# Editing a minibinder against a helix-turn-helix DNA binding domain protein

The target is a helix-turn-helix DNA binding domain protein.

Target sequence: MGTMSEQFGRLIRRAQGLLERAESERMIGYTLSARQTAEQARLFASSASERQSVAQLIAACGTVAYAIHTSARDCESVRTSVRAGNGPK

Starting binder: DITIDLEVKLEPFEEDGEEKTALLLMMDKANEKEMEAFFEVAKKIAELLGAKVEELTPYKEGNFTYYEADNFIIIKDKDGNVSFFIKLN

Backbone model:
Amino acid sequence: MGTMSEQFGRLIRRAQGLLERAESERMIGYTLSARQTAEQARLFASSASERQSVAQLIAACGTVAYAIHTSARDCESVRTSVRAGNGPK
Amino acid sequence: DITIDLEVKLEPFEEDGEEKTALLLMMDKANEKEMEAFFEVAKKIAELLGAKVEELTPYKEGNFTYYEADNFIIIKDKDGNVSFFIKLN
């Protein structure tokens, strides 16, 4: 009880829940929350299978973030144009 | 100077079990010059919010590259889509 395997499972389920929330509510910030939680779970990974599960989850966080980013036009946001430069060409 | 078009919004995220607020900037299909300008804008915002902005070491996972610092992260994909998140609190 309270083993590395139990802590790993708890953190993975939490990260998955955060990622599901990010996807359903279209909030990229929650993909970062999920990624952070998955990185915490990596500290408790004790097998190749568990380490692969973390890597897959982190990759999924990026996939969800990309999907939200490409469809963000429907969100309540402000579009603006910014002049920026590093000097003359 | 170049002009870049940005989508700006406030987004919730979770850190250590607490819901917090971040400023999100997004840009689609940035070319090399637009990407450099995006990073310049992101660094200036981070400095204004009190972050020390040093050289950012990319971390790659899946199809994404992450640039992470104390209070912000930039996510970039292969197609030039880029997001900047910075904690406001």

Every structure and every shift in binding described here comes from computation, not measurement.

## The binder's first strand and the edges of the site

What does E7->L do to the starting binder? E7 sits in the binder's first strand, where it lies against target S77 and hydrogen bonds to it.

Prediction: Binding is expected to stay about the same, so the starting design is retained. L7 and nearby binder K9 now touch target C75, and these contacts may offset the lost hydrogen bond.

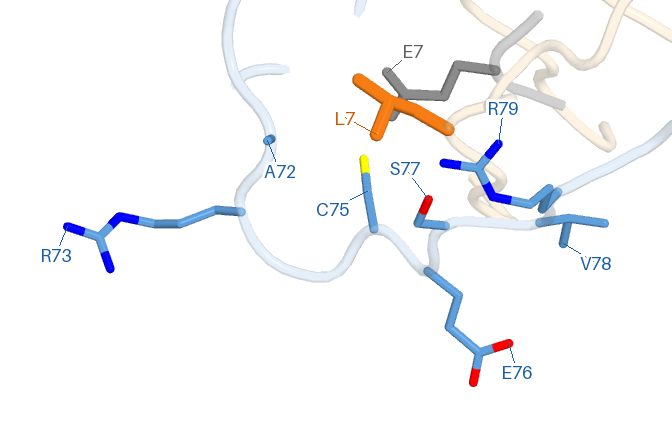
Binder edit E7->L, with the old side chain in gray, the new one in orange, and target residues including C75 and S77 in blue. Throughout, dashed lines are the polar contacts of just the one model drawn; the text counts only contacts that most of the models share.

How does the binder respond to F13->N/D28->Q? Its first-strand F13 rests on target G29, while its loop residue D28 hydrogen bonds to target H69.

Prediction: The pair is predicted to weaken binding and is dropped. This design cannot be placed reliably on the target, so its contacts are unknown. The lost ring, the changed loop residue or both could be responsible.

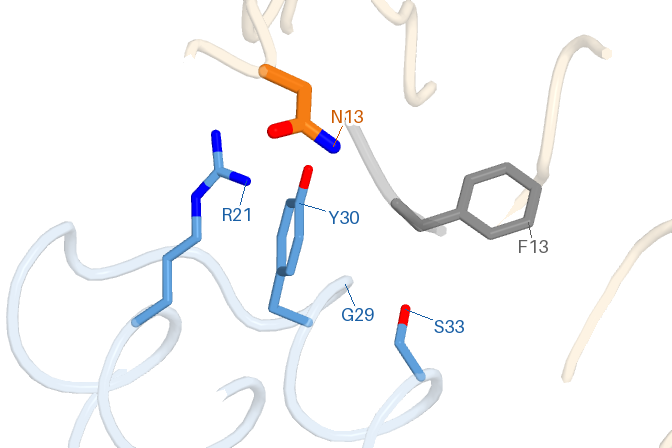
Binder edit F13->N, overlaid on the earlier design's pose near target G29, Y30 and S33.

Does the extra reach of D16->E matter? D16 lies in a binder loop and only grazes target R14 and Q40.

Prediction: Predicted affinity is essentially unchanged, and the edit is not kept. E16 has the same charge and still only brushes target R14, so the added length seems to buy nothing.

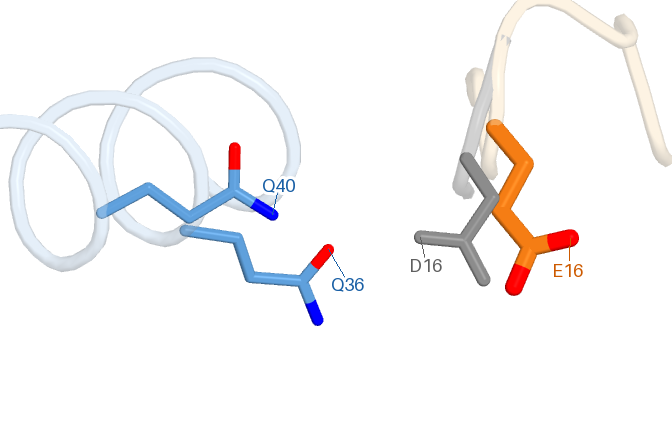
Binder edit D16->E beside target Q36 and Q40.

What happens when A37->E puts a charge on the binder's first helix? The alanine makes only faint contact with target A84.

Prediction: This edit is predicted to diminish binding, leaving the starting binder as the best design so far. No dependable pose emerges to explain why, though a larger, charged side chain may be hard to fit here.

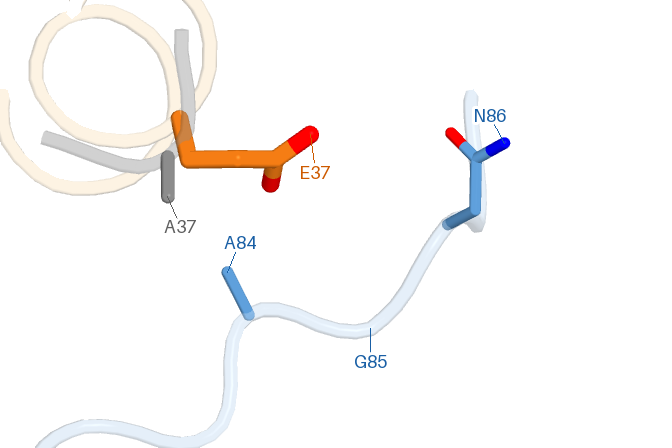
Binder edit A37->E near target A84, G85 and N86.

What comes of E7->D/K87->L? Binder E7 hydrogen bonds to target S77, whereas K87, in the binder's sixth strand, has no consistent partner on the target.

Prediction: Together the edits are predicted to strengthen binding, and both are carried forward. The binder shifts its position, with D7 forming salt bridges to target R73 and R79, and L87 settling against target L32 and Q36. Binder F13 also picks up target M27 and Y30, while binder E14 loses its salt bridge to target R14.

A short acid between arginines and a leucine beside another leucine both make chemical sense, but this design cannot tell us how much each contributes.

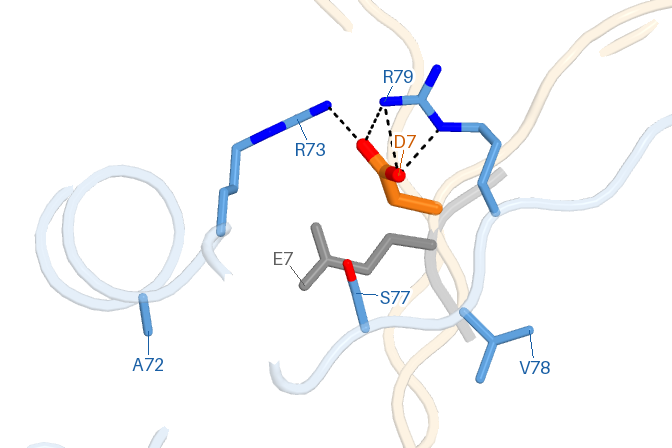
Binder edit E7->D with target R73, S77 and R79.

## Around the target's M27 to S33 stretch

Can E11->N stand in for the glutamate in the best design so far? From the binder's first strand, E11 lies along target M27 and I28 and hydrogen bonds to the backbone of target I28 and G29.

Prediction: Predicted affinity is lower, so E11 stays. Asparagine preserves the backbone hydrogen bonds but gives up the packing. Glutamate's longer chain, and perhaps its negative charge, appear to matter beyond simply making those bonds.

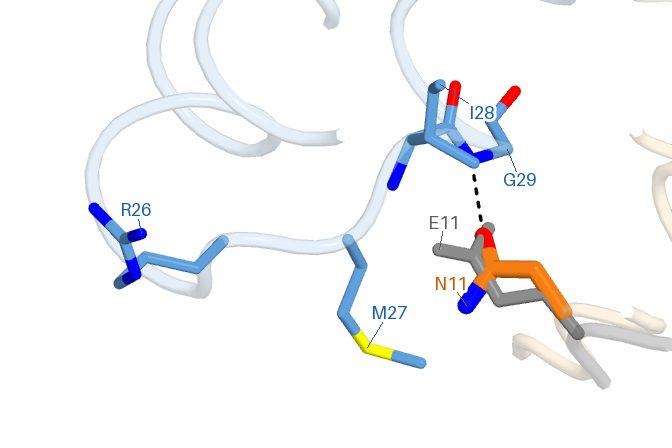
Binder edit E11->N against target M27, I28 and G29.

What is the effect of removing a charge with K20->Q? K20, in the binder's second strand, just skims target S33.

Prediction: The edit is predicted to weaken binding sharply and is discarded. Q20 has no lasting target contact, and contacts elsewhere rearrange: binder E15 leaves target L18, binder I75 leaves target Y66, and binder A69 loses a backbone hydrogen bond to target R35. The lysine's own slight contact does not explain so large a drop.

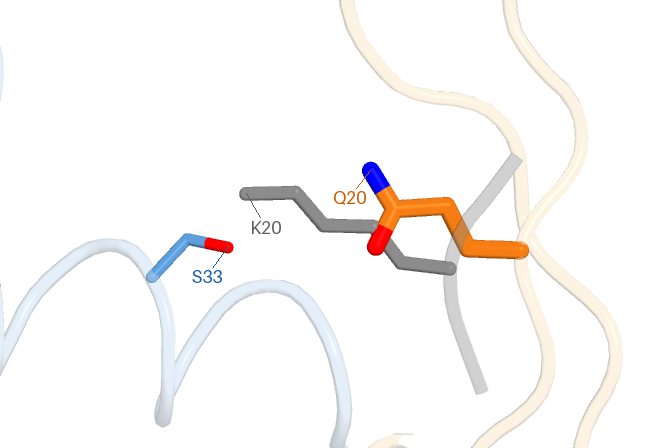
Binder edit K20->Q near target S33.

How does a larger ring fare in F13->W? In the best design so far, binder F13 nestles against target M27, G29 and Y30.

Prediction: Predicted affinity is much lower, and F13 is retained. The pose is too uncertain to read contacts from. Target G29 has no side chain, which lets a ring approach the backbone closely, and tryptophan may be too bulky for the fit that phenylalanine finds there.

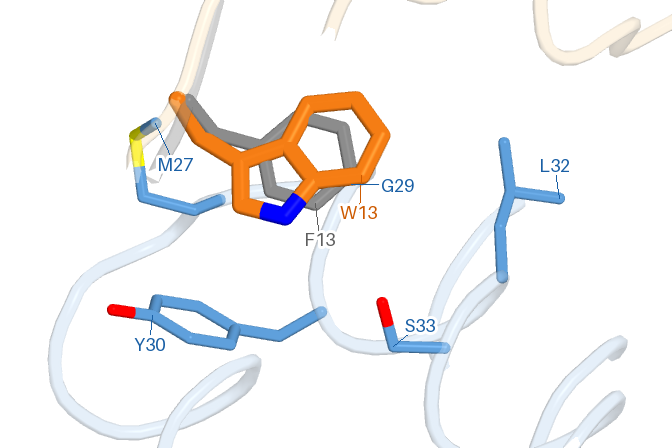
Binder edit F13->W among target M27, G29, Y30 and L32.

## The binder's sheet and the target surface beneath it

What follows from shrinking a second-strand side chain with M26->S? Binder M26 leans on target H69 and R73.

Prediction: The edit is predicted to boost binding and joins the best design so far. S26 still touches target H69 but no longer reaches R73. The contacts offer no clear explanation, though a small polar residue may suit these polar neighbours and leave target R73 freer to pair with binder D7.

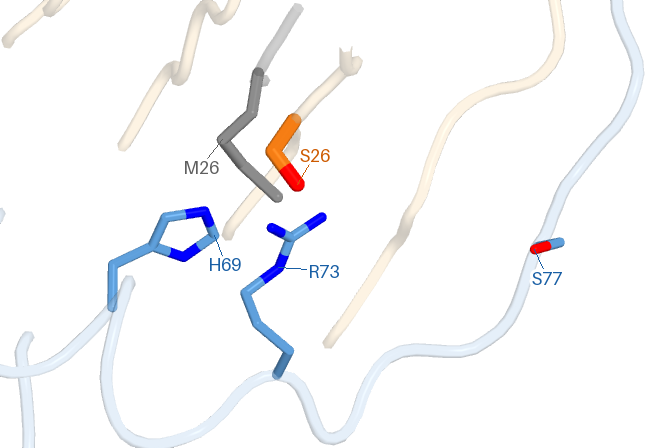
Binder edit M26->S beside target H69 and R73.

Does the hydroxyl removed by Y66->F play a part? The binder's Y66, in its fourth strand, sits against target G62.

Prediction: Computed binding holds about level, and the tyrosine stays. F66 meets target G62 too, suggesting that the ring supplies this contact and the hydroxyl adds little.

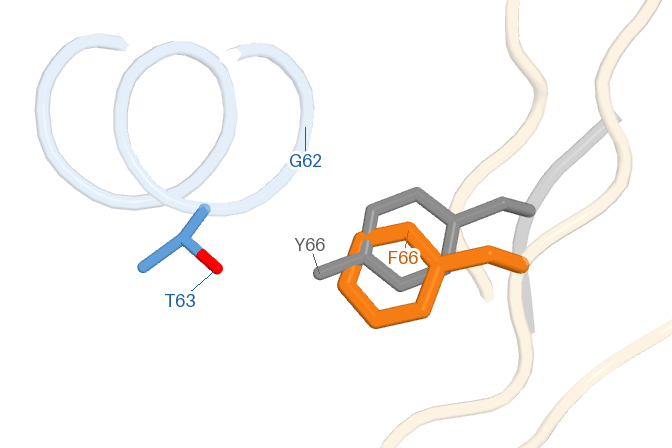
Binder edit Y66->F next to target G62 and T63.

What about D5->E/E36->L? On the binder, first-strand D5 lightly touches target V78 and R79, and helix residue E36 grazes target G85.

Prediction: Binding is predicted to change little, and neither edit is adopted. E5 only brushes target R79 and T80, while L36 finds no regular partner. Both side chains seem too loosely engaged to make much difference.

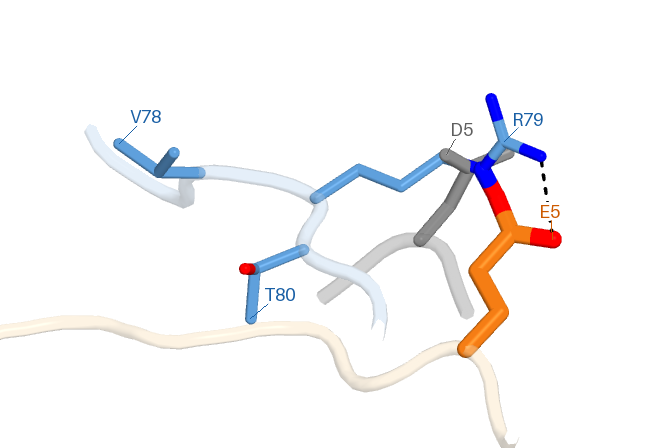
Binder edit D5->E alongside target V78, R79 and T80.

How does trading a ring for a branched chain work out in F85->L? From the binder's sixth strand, F85 contacts target I28, L32, A65 and H69.

Prediction: The swap is predicted to diminish binding, so F85 remains. Leucine keeps target I28 and L32 but loses A65 and H69. The ring probably earns its place by spanning a largely nonpolar patch between two target helices, where leucine reaches only one side.

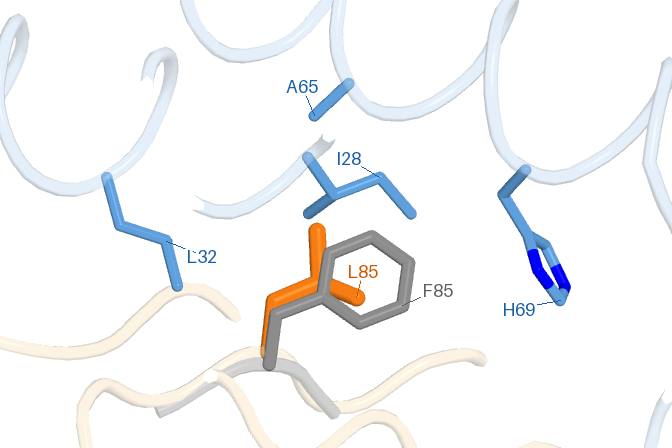
Binder edit F85->L with target I28, L32, A65 and H69.

What does Y59->R bring to the binder's third strand? The tyrosine makes only glancing contact with target A59.

Prediction: Predicted affinity is higher, and R59 is carried forward. The arginine makes fuller contact with target A59, with no salt bridge to the target in evidence. Its long, flexible stem may lie against the small alanine more easily than a rigid ring can.

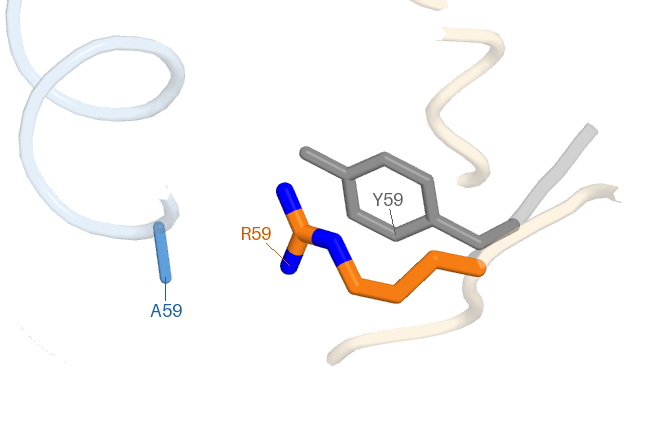
Binder edit Y59->R beside target A59.

## The target's helices and its edge strand

What happens when E11->R reverses a charge? Binder E11 still rests on target M27 and I28 and hydrogen bonds to the backbone of I28 and G29, at the start of a target helix.

Prediction: The reversal is predicted to weaken binding greatly and is rejected. R11 touches target I28 but loses both the M27 contact and the backbone hydrogen bonds. The start of a helix exposes NH groups that favor an acceptor, especially a negative one. That would explain why glutamate fares best, neutral asparagine less well, and arginine, a positive donor, worst.

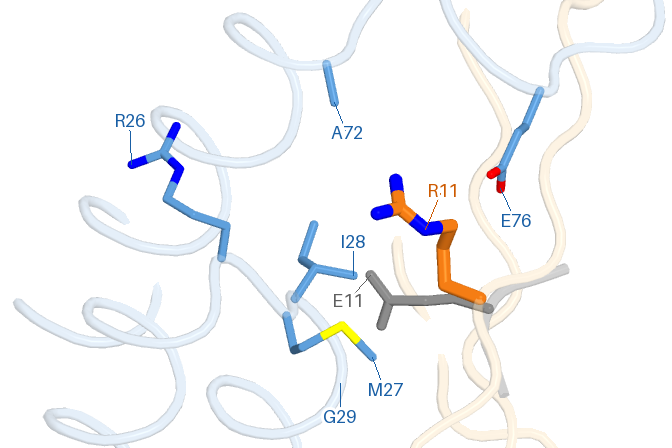
Binder edit E11->R near target R26, M27, I28 and G29.

Does deleting a side chain with E61->G register? E61, in the binder's third strand, scarcely reaches target A59.

Prediction: Modelled affinity is about the same, and E61 is left in place. Glycine makes no persistent target contact, while binder I73 gains target L32 and binder I75 gains target A65 and H69. The glutamate probably contributes little, or those gains cover its loss.

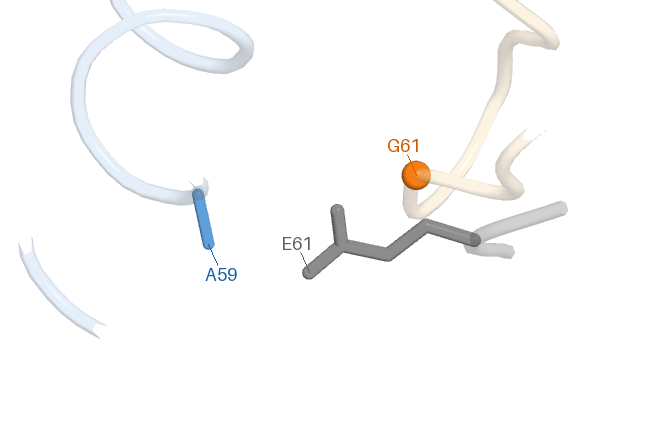
Binder edit E61->G near target A59.

How does F64->L play out in the binder's fourth strand? F64 lies against the target's Y66.

Prediction: Leucine is predicted to strengthen binding, making this the best design so far. L64 retains the contact with target Y66, and no new contact accounts for the gain. A more compact nonpolar side chain may simply fit better beside the tyrosine.

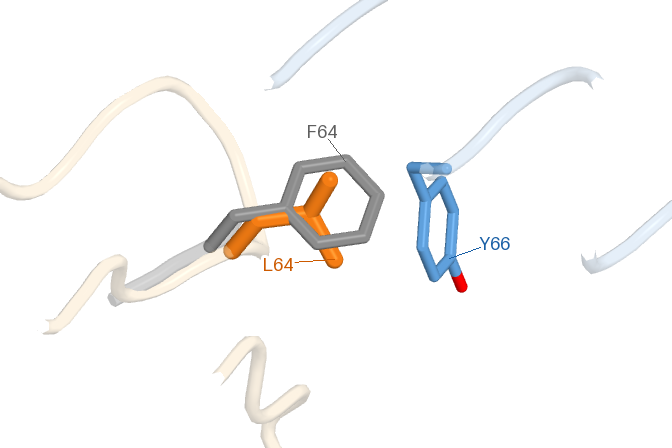
Binder edit F64->L against target Y66.

What is the result of I4->T/L64->Y? Binder I4 pairs backbone to backbone with V82 in the target's strand and also packs against it, while binder L64 touches target Y66.

Prediction: Predicted affinity is lower, and neither edit is kept. Y64 still meets target Y66, but T4 no longer holds on to the target. Loosened strand pairing is a plausible cause, though the return of a ring at binder position 64 could also contribute.

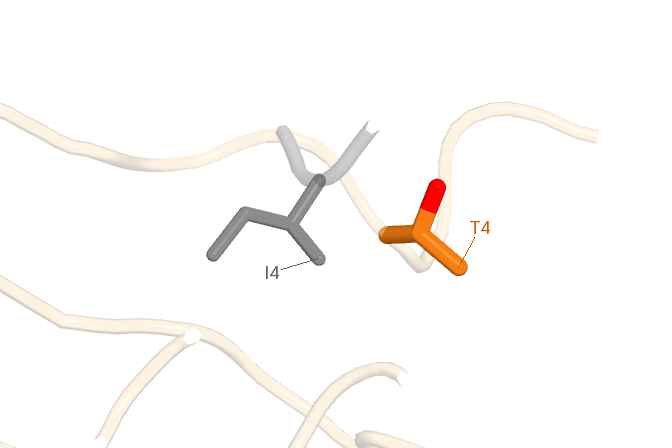
Binder edit I4->T, with the old binder overlaid on the new pose and no target residue near enough to draw.

Where does E61->H/F72->D lead? Binder E61 now just brushes target T63, and F72, in the binder's fifth strand, hydrogen bonds through its backbone to target R35.

Prediction: The combination is predicted to diminish binding and is set aside. H61 contacts target A59, which binder R59 gives up, while D72 loses the hydrogen bond and only skirts target L32 and R35. Phenylalanine may help position the backbone, or histidine may displace binder R59; the two effects cannot be separated here.

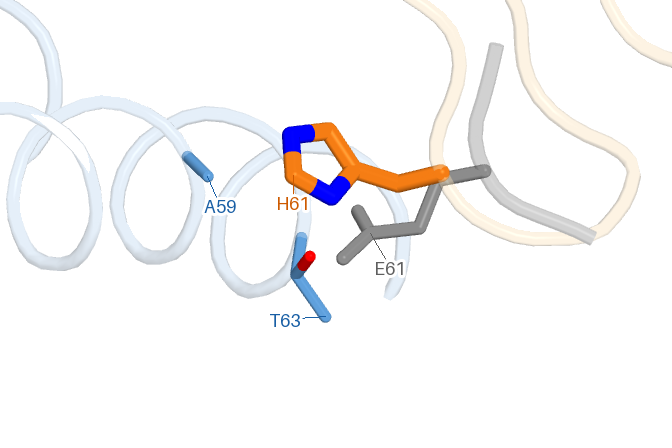
Binder edit E61->H with target A59 and T63.

## The whole interface

The best design overall carries E7->D/M26->S/Y59->R/F64->L/K87->L. Its predicted affinity is much higher than the starting binder's, and its interface is modelled with confidence.

Final binder: DITIDLDVKLEPFEEDGEEKTALLLSMDKANEKEMEAFFEVAKKIAELLGAKVEELTPRKEGNLTYYEADNFIIIKDKDGNVSFFILLN

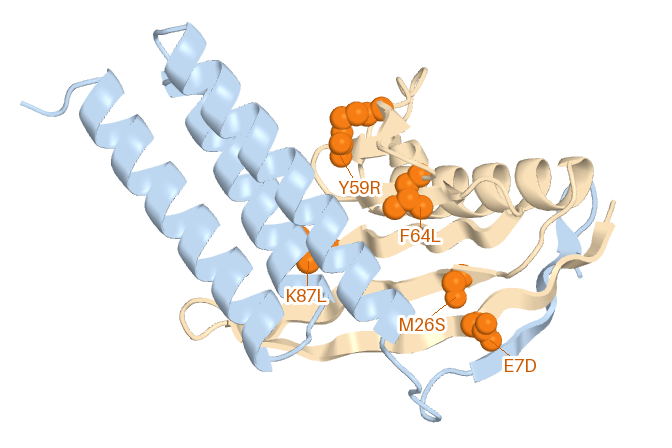
The final complex, with the target in pale blue, the binder in pale orange, and side chains that differ from the start as orange spheres.

The predictions favor a binder whose first strand pairs with the target's, joining the backbones of binder I2, I4, L6 and V8 to target A84, V82, T80 and V78. Further along the binder, they favor glutamate at 11 to accept hydrogen bonds from the backbone of target I28 and G29, and phenylalanine at 13 to cover target M27, G29 and Y30.

Across the binder's sheet, the preferred size depends on the site: phenylalanine at 85 to span two target helices, leucine at 64 beside target Y66, a small serine at 26, and arginine at 59 against target A59. Aspartate at binder position 7, facing target R79, and leucine at 87, on target L32 and Q36, are favored as a pair.

On the binder, the predictions argue against shortening E11 or reversing its charge, enlarging F13, and shrinking F85. They also disfavor K20->Q and A37->E, although the original residues hardly touch the target. Polar replacements for binder I4 and F72 deserve caution too, though each was tried only alongside another edit.